# Nanobody variants against the phosphocarrier protein HPr

The starting design was a 122-residue nanobody (VHH) that sat against a helical patch of its target, the phosphocarrier protein HPr from Eubacteriales. Every structure and binding effect below was computed, not measured.

Target sequence: MKEFTYQIREQNGIHARPAAQLVKEAQKFSSDLTVEKDGRSANLKKLFALMALNVRCGDKVVLSVSGPDEQNAMQSLKTFFQEYL

Starting nanobody: EVQLQASGGGFVQPGGSLRLSCAASGATISNYHTGWFRQAPGKEREFVSAIVTSGREIHYYADSVKGRFTISRDNSKNTVYLQMNSLRAEDTATYYCAWDDNANPYSEYTYWGQGTQVTVSS

A model of the two together, with the target as the first chain:
Amino acid sequence: MKEFTYQIREQNGIHARPAAQLVKEAQKFSSDLTVEKDGRSANLKKLFALMALNVRCGDKVVLSVSGPDEQNAMQSLKTFFQEYL
Amino acid sequence: EVQLQASGGGFVQPGGSLRLSCAASGATISNYHTGWFRQAPGKEREFVSAIVTSGREIHYYADSVKGRFTISRDNSKNTVYLQMNSLRAEDTATYYCAWDDNANPYSEYTYWGQGTQVTVSS
């Protein structure tokens, strides 16, 4: 299991475009990938669940990855968040 | 068993309008996140629009449809709608409605309706 905490810099937060791209990226991996905000969690492979977190600019989120490809999955998530969010 | 019936597709000229409907049985729409995806031949399925609930309704749209498409729902009819205006050839696709259980953020079950074809052509 790996964890990564990140503060969102994107002005519009995790809005529809980056949410769809993030979910598509997450679906490439066999590991369980979750995002948590304020005690609420969402499966990163489920677009509607991610959108329901309503992640905004300035929010802190915790990414959690656990599974057979967790190292590659976490690296991919870190890159995505740092480049687009 | 949750069953979704999508309807309202058809042939329309560029600039025209269509209204898609997705009626559900076996579940109450207000307990679900609901939305629309579309898939053109040879392309991956892509997100179009959603109504999600997190204490209140939040409406989402893909950038390509903002300002032209409006998602809505009627809880008394257990139906979600997609009003599509100013249609373009690039909107041609099979449109699918999808529902996710909002009571379990780790749910792996997404319910899909049968597609309804939208064709925008001169």
């Amino acid at each position: 299991m790996k964890e990564f905490t990140y503060q969102i810099r994107e002005q519009n937060g995790i809005h529809a475009r980056p949410a769809a791209q993030l979910v598509k990226e997450a679906q490439k991996f066999s590991s369980d990938l979750t995002v948590e905000k304020d005690g609420r969690s969402a499966n990163l492979k489920k677009l509607f669940a991610l959108m329901a977190l309503n992640v905004r600019c300035g929010d802190k989120v915790v990414l959690s990855v656990s599974g057979p490809d967790e190292q590659n999955a976490m690296q991919s998530l870190k890159t995505f968040f740092q480049e687009y969010l | 068993e949750v069953q979704l019936q999508a309807s309202g597709g058809g042939f329309v000229q560029p600039g025209g309008s269509l209204r898609l409907s997705c009626a559900a049985s076996g579940a109450t729409i207000s307990n679900y996140h609901t939305g629309w995806f579309r898939q053109a031949p040879g392309k991956e399925r892509e997100f179009v629009s959603a109504i999600v609930t997190s204490g209140r309704e939040i409406h989402y749209y893909a950038d390509s449809v903002k300002g032209r498409f409006t998602i809505s729902r009627d809880n008394s009819k257990n139906t979600v709608y997609l009003q599509m205006n100013s249609l373009r050839a690039e909107d041609t696709a099979t449109y699918y409605c999808a529902w996710d259980d909002n009571a379990n953020p780790y749910s792996e079950y997404t319910y899909w309706g049968q597609g309804t074809q939208v064709t925008v052509s001169s």

Numbering is sequential along each chain, not by an antibody scheme. Nanobody H33, F37, F47, A50, V52, A98 and D100 surrounded target F48, while CDR2 lay against target M51, A52 and N54. Nanobody E44, D63 and D100 formed salt bridges with target K24, R17 and K46, respectively. Each variant was made from and compared with the best design so far, called the reference. All mutations were in the nanobody.

## 1. H33W/V52Q

H33 in CDR1 packed on target F48, and V52 in CDR2 on target F48, M51 and A52. The variant was expected to be a much weaker binder. It could not be placed confidently on HPr. Tryptophan may have crowded F48, or polar glutamine may have suited the hydrophobic patch poorly.

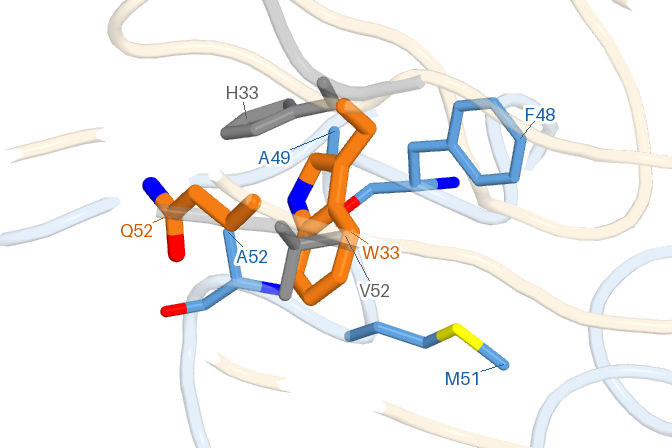
H33W/V52Q laid onto the reference pose near target F48, M51 and A52, with old side chains gray, new ones orange and target residues blue. Throughout, dashed lines are the polar contacts of just the one model drawn; the discussion ignores those that don't recur across predictions.

## 2. Y106L

Y106 in CDR3 only grazed target T34 and S41. With leucine here, the nanobody was expected to be a stronger binder, and it became the reference. L106 packed against target S41 and A42, suggesting that a branched aliphatic chain fitted this strand better than an aromatic ring.

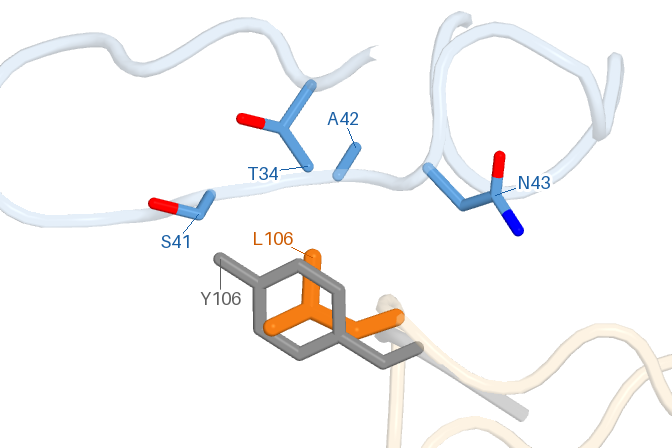
Y106L beside target T34, S41, A42 and N43.

## 3. L106A/E108P

In CDR3, L106 packed on target S41 and A42, and E108 lay near the like-charged target D32. The pair was expected to give a weaker binder. A106 merely brushed target N43, and P108 target K46. Lost leucine packing or a proline-constrained loop may have outweighed any relief from charge repulsion.

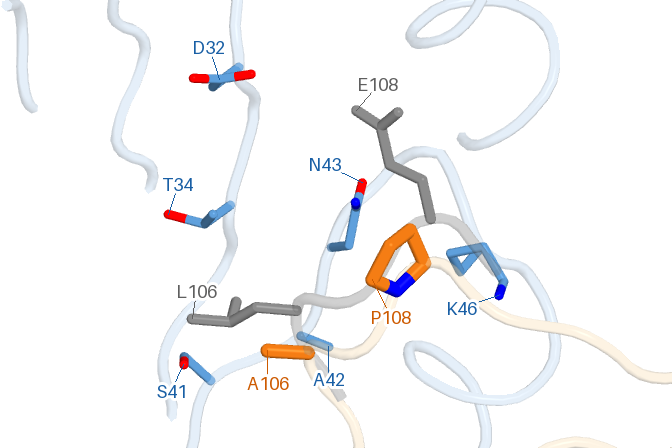
L106A/E108P with target D32, S41, A42, N43 and K46.

## 4. V52I/S54I/L106S

V52 contacted target F48, M51 and A52, and L106 target S41 and A42. S54 in CDR2 hydrogen-bonded to target R40 and the backbone of target A52. A weaker binder was expected. I52 kept valine's contacts, I54 packed on target A52 and N54 without hydrogen bonds, and S106 made no lasting contact. Hydrogen bonds from nanobody Y60 to target M51 and nanobody Y109 to target K46 also disappeared, so the cost may have been spread widely.

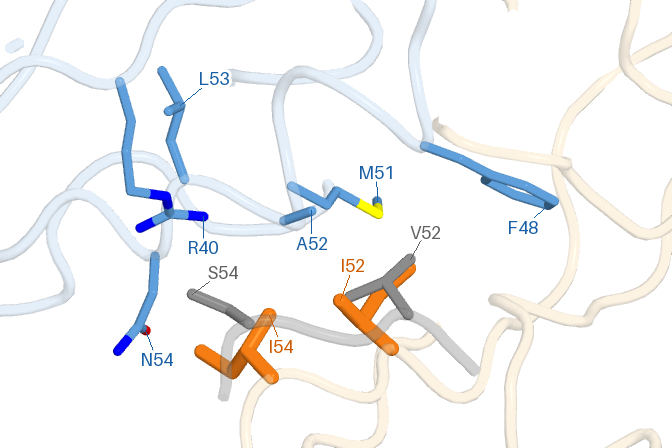
V52I and S54I near target R40, F48, M51, A52 and N54.

## 5. S107A

The backbone of S107 in CDR3 hydrogen-bonded to target K46. Alanine was expected to make this a weaker binder. A107 only skimmed target N43 and K46. Because the lost bond came from the backbone, the substitution probably acted indirectly, by shifting the loop.

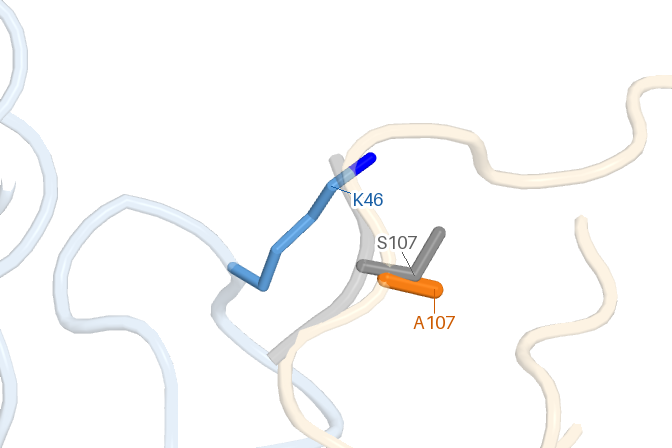
S107A next to target K46.

## 6. Y109L

Y109 in CDR3 also bonded to target K46 through its backbone. This variant was expected to bind about as well as the reference and was not kept. L109 preserved the hydrogen bond, suggesting that the aromatic ring contributed little.

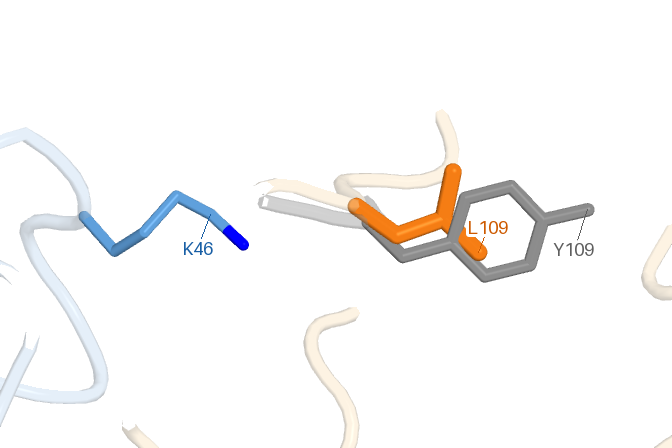
Y109L next to target K46.

## 7. A98F

A98 in CDR3 packed against target F48. The change was expected to produce a far weaker binder. No reliable pose emerged, probably because the new ring claimed space that F48 needed.

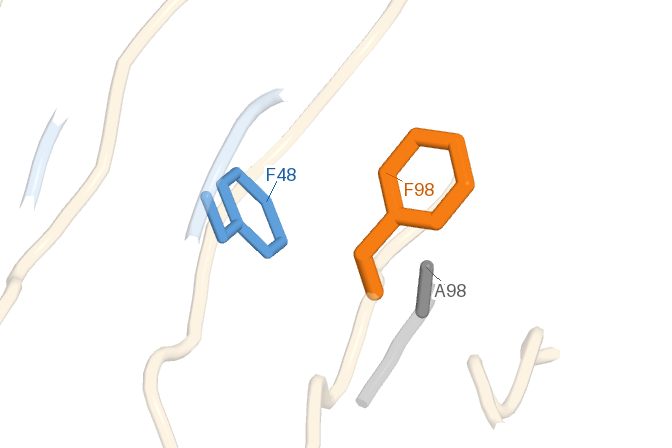
A98F beside target F48.

## 8. V52I/S54D

V52 lay on target F48, M51 and A52, while S54 bonded to target R40 and the A52 backbone. The result was expected to be a much weaker binder. Its placement was uncertain. Isoleucine had kept valine's contacts in variant 4, which casts suspicion on aspartate, normally unable to donate a hydrogen bond to a backbone carbonyl. Neither mutation was tested alone.

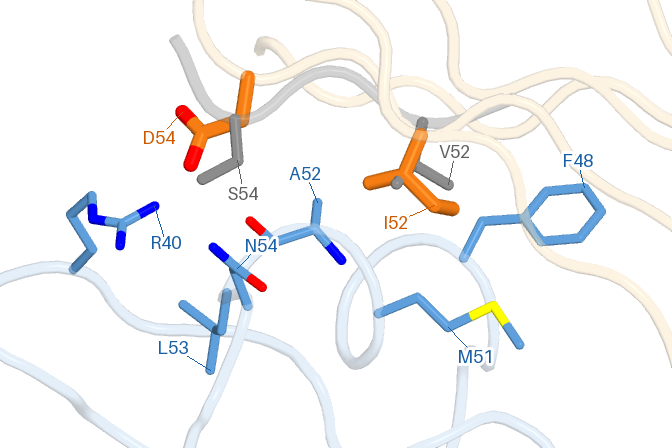
V52I/S54D laid onto the reference pose near target R40, F48, M51 and A52.

## 9. S54L/A98L/D100S

S54 bonded to target R40 and A52. In CDR3, A98 and D100 packed on target F48, and D100 formed a salt bridge with target K46. Together the mutations were expected to yield a far weaker binder. No convincing complex was found. Crowding at F48, loss of the salt bridge and loss of serine's hydroxyl could each have contributed.

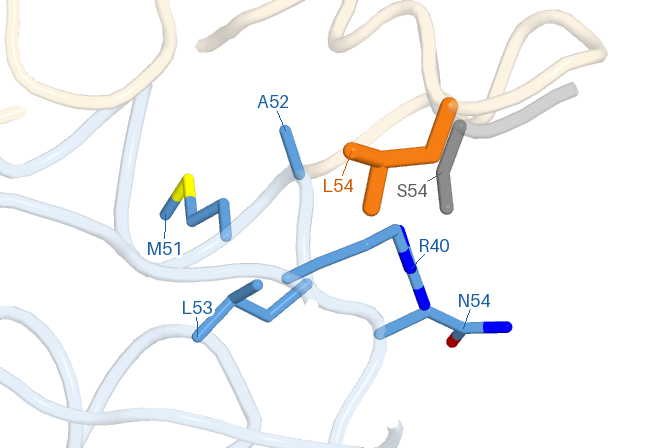
S54L laid onto the reference pose near target R40, A52 and N54.

## 10. S54R/P105V

S54 bonded to target R40 and A52, and P105 in CDR3 shared a backbone-to-backbone hydrogen bond with target N43. A much weaker binder was expected. The binding mode was unresolved. Arginine may have been repelled by R40, or replacing proline may have loosened the loop.

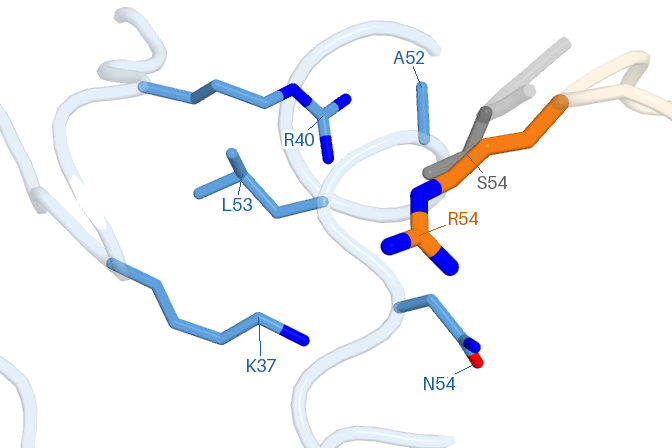
S54R near target K37, R40, A52 and N54.

## 11. I58T/L106Y

I58 in CDR2 packed on target N54, and L106 on target S41 and A42. This combination was expected to be a far weaker binder. It had no dependable pose. Since L106Y simply restored the starting residue, the lost pose pointed to I58T, perhaps because threonine offered too little nonpolar surface.

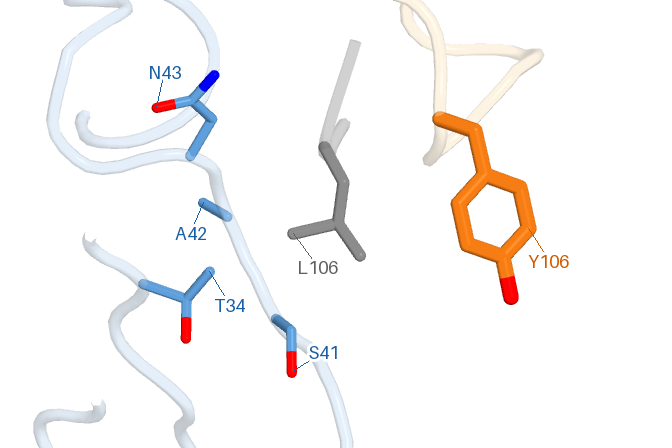
L106Y laid onto the reference pose beside target T34, S41, A42 and N43.

## 12. N102L/N104Y/S107A

In CDR3, neither N102 nor N104 touched the target consistently, while the S107 backbone bonded to target K46. The triple mutant was expected to be a stronger binder and became the reference. L102 stayed clear of the target, Y104 grazed K46, and A107 kept the backbone bond. These contacts hardly explain the gain. S107A alone had been unfavorable, so its effect may depend on the surrounding loop.

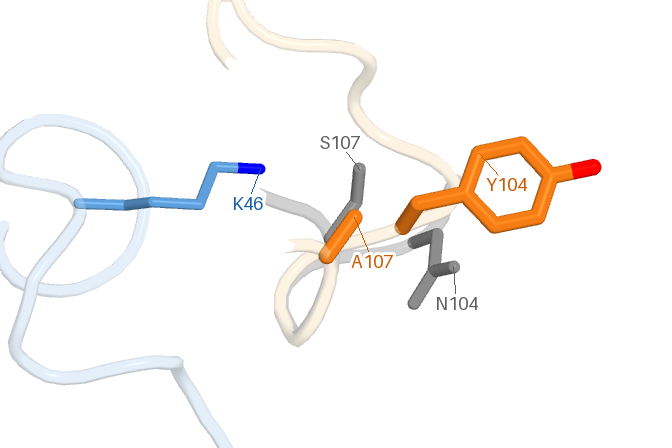
N104Y and S107A around target K46.

## 13. I58L/T110I

In this reference, I58 had no persistent target contact, and T110 in CDR3 only brushed target K46. The variant was expected to be a much stronger binder, and both mutations were carried forward. L58 packed on target N54, and I110 on K46. Polar residues also offer carbon atoms to pack against, especially along lysine's long chain, which may explain the benefit. The two contributions were not separated.

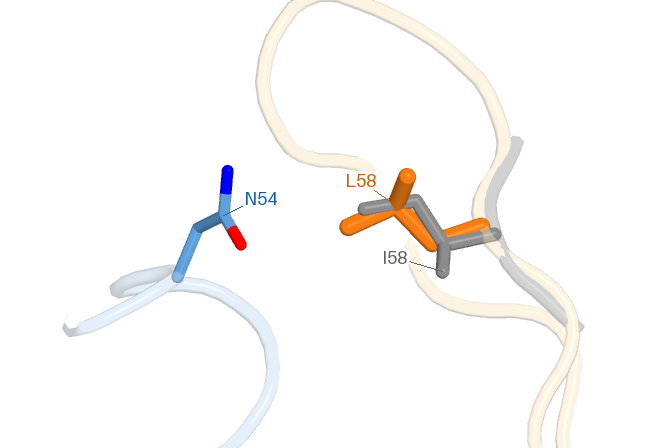
I58L beside target N54.

## 14. S54L

S54 now packed on target A52 and hydrogen-bonded to its backbone. Leucine alone was expected to give a weaker binder. L54 rested on target N54 instead, and that contact apparently did not compensate for the lost bond and close fit at A52.

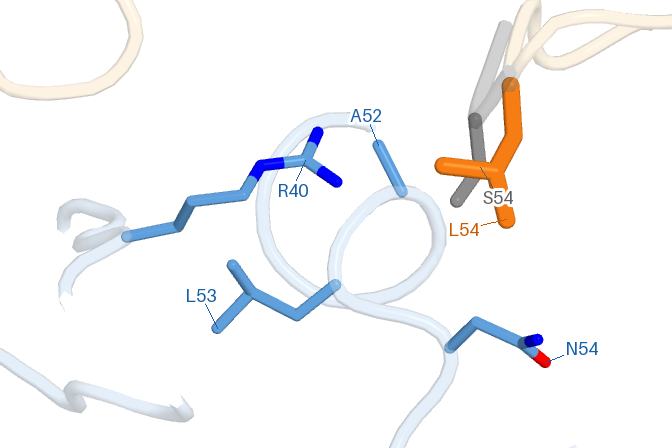
S54L near target R40, A52 and N54.

## 15. L102N/A107S

L102 made no sustained target contact, and the A107 backbone bonded to target K46. Reverting both was expected to leave a weaker binder. N102 remained out of contact, while S107 hydrogen-bonded to K46 through both side chain and backbone, and to target N43 through its backbone. The added bonds do not explain the decline, which may reflect loop conformation.

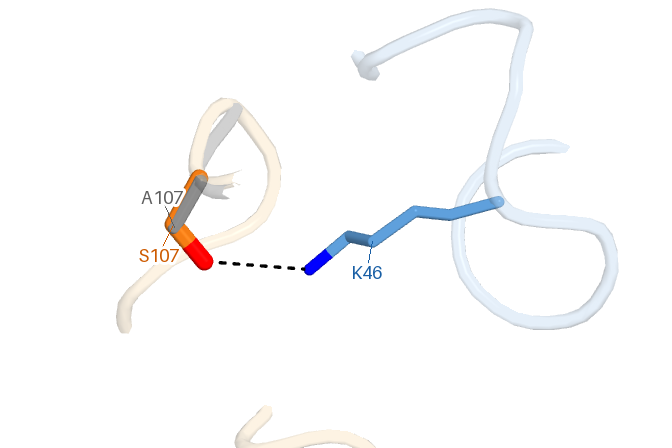
A107S next to target K46.

## 16. G35P/S54T/E108D

G35 in CDR1 lightly touched target F48, S54 bonded to the target A52 backbone, and E108 lay near target D32. The expectation was a far weaker binder. No trustworthy pose was obtained. Proline may have distorted the nanobody's strand near F48, although the two conservative mutations could also have contributed.

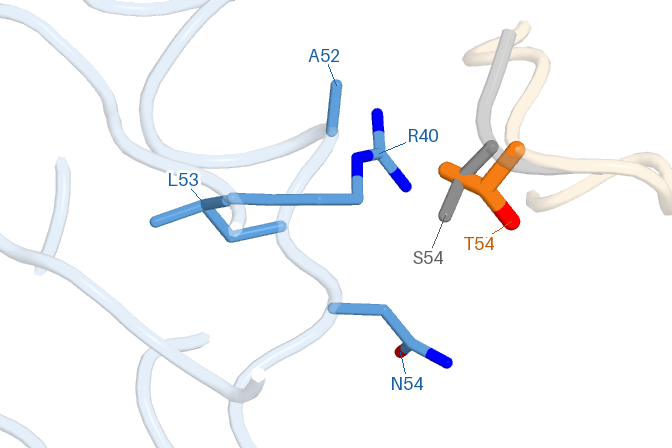
S54T near target R40, A52 and N54.

## The best design

Variant 13 was the best overall, carrying I58L/N102L/N104Y/Y106L/S107A/T110I. It had a confidently modelled interface and was expected to be a much stronger binder than the starting design.

Final nanobody: EVQLQASGGGFVQPGGSLRLSCAASGATISNYHTGWFRQAPGKEREFVSAIVTSGRELHYYADSVKGRFTISRDNSKNTVYLQMNSLRAEDTATYYCAWDDLAYPLAEYIYWGQGTQVTVSS

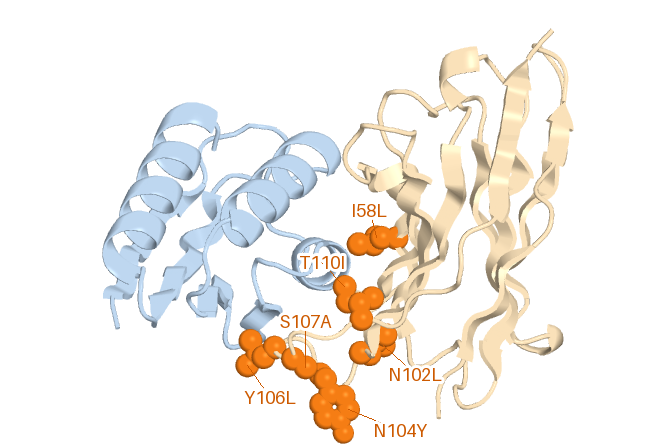
The final complex, with HPr pale blue, the nanobody pale orange and side chains that differ from the start as orange spheres.

## What HPr wants from a binder

The predictions favored a snug, largely hydrophobic cradle for target L47, F48 and M51, built from nanobody H33, F37, F47, A50, V52, Y60 and A98. Position 98 appeared to need a small side chain. Serine was preferred at 54, where it bonded to the target A52 backbone, and every variant replacing it fared worse.

Around this core, the best design used aliphatic side chains: L106 on target T34, S41 and A42, L58 on target N54, and I110 on target K46. Acidic D100 and D63 paired with target K46 and R17, while the backbone of nanobody residues 104 to 107 hydrogen-bonded to target N43 and K46. Position 109 tolerated leucine, and alanine at 107 was favored only in combination.

The predictions argued against adding bulk beside target F48, giving up the serine at 54, or shrinking the nonpolar side chains at 58 and 106, although some of that evidence came from combined mutations. Extra hydrogen bonds alone did not ensure stronger predicted binding.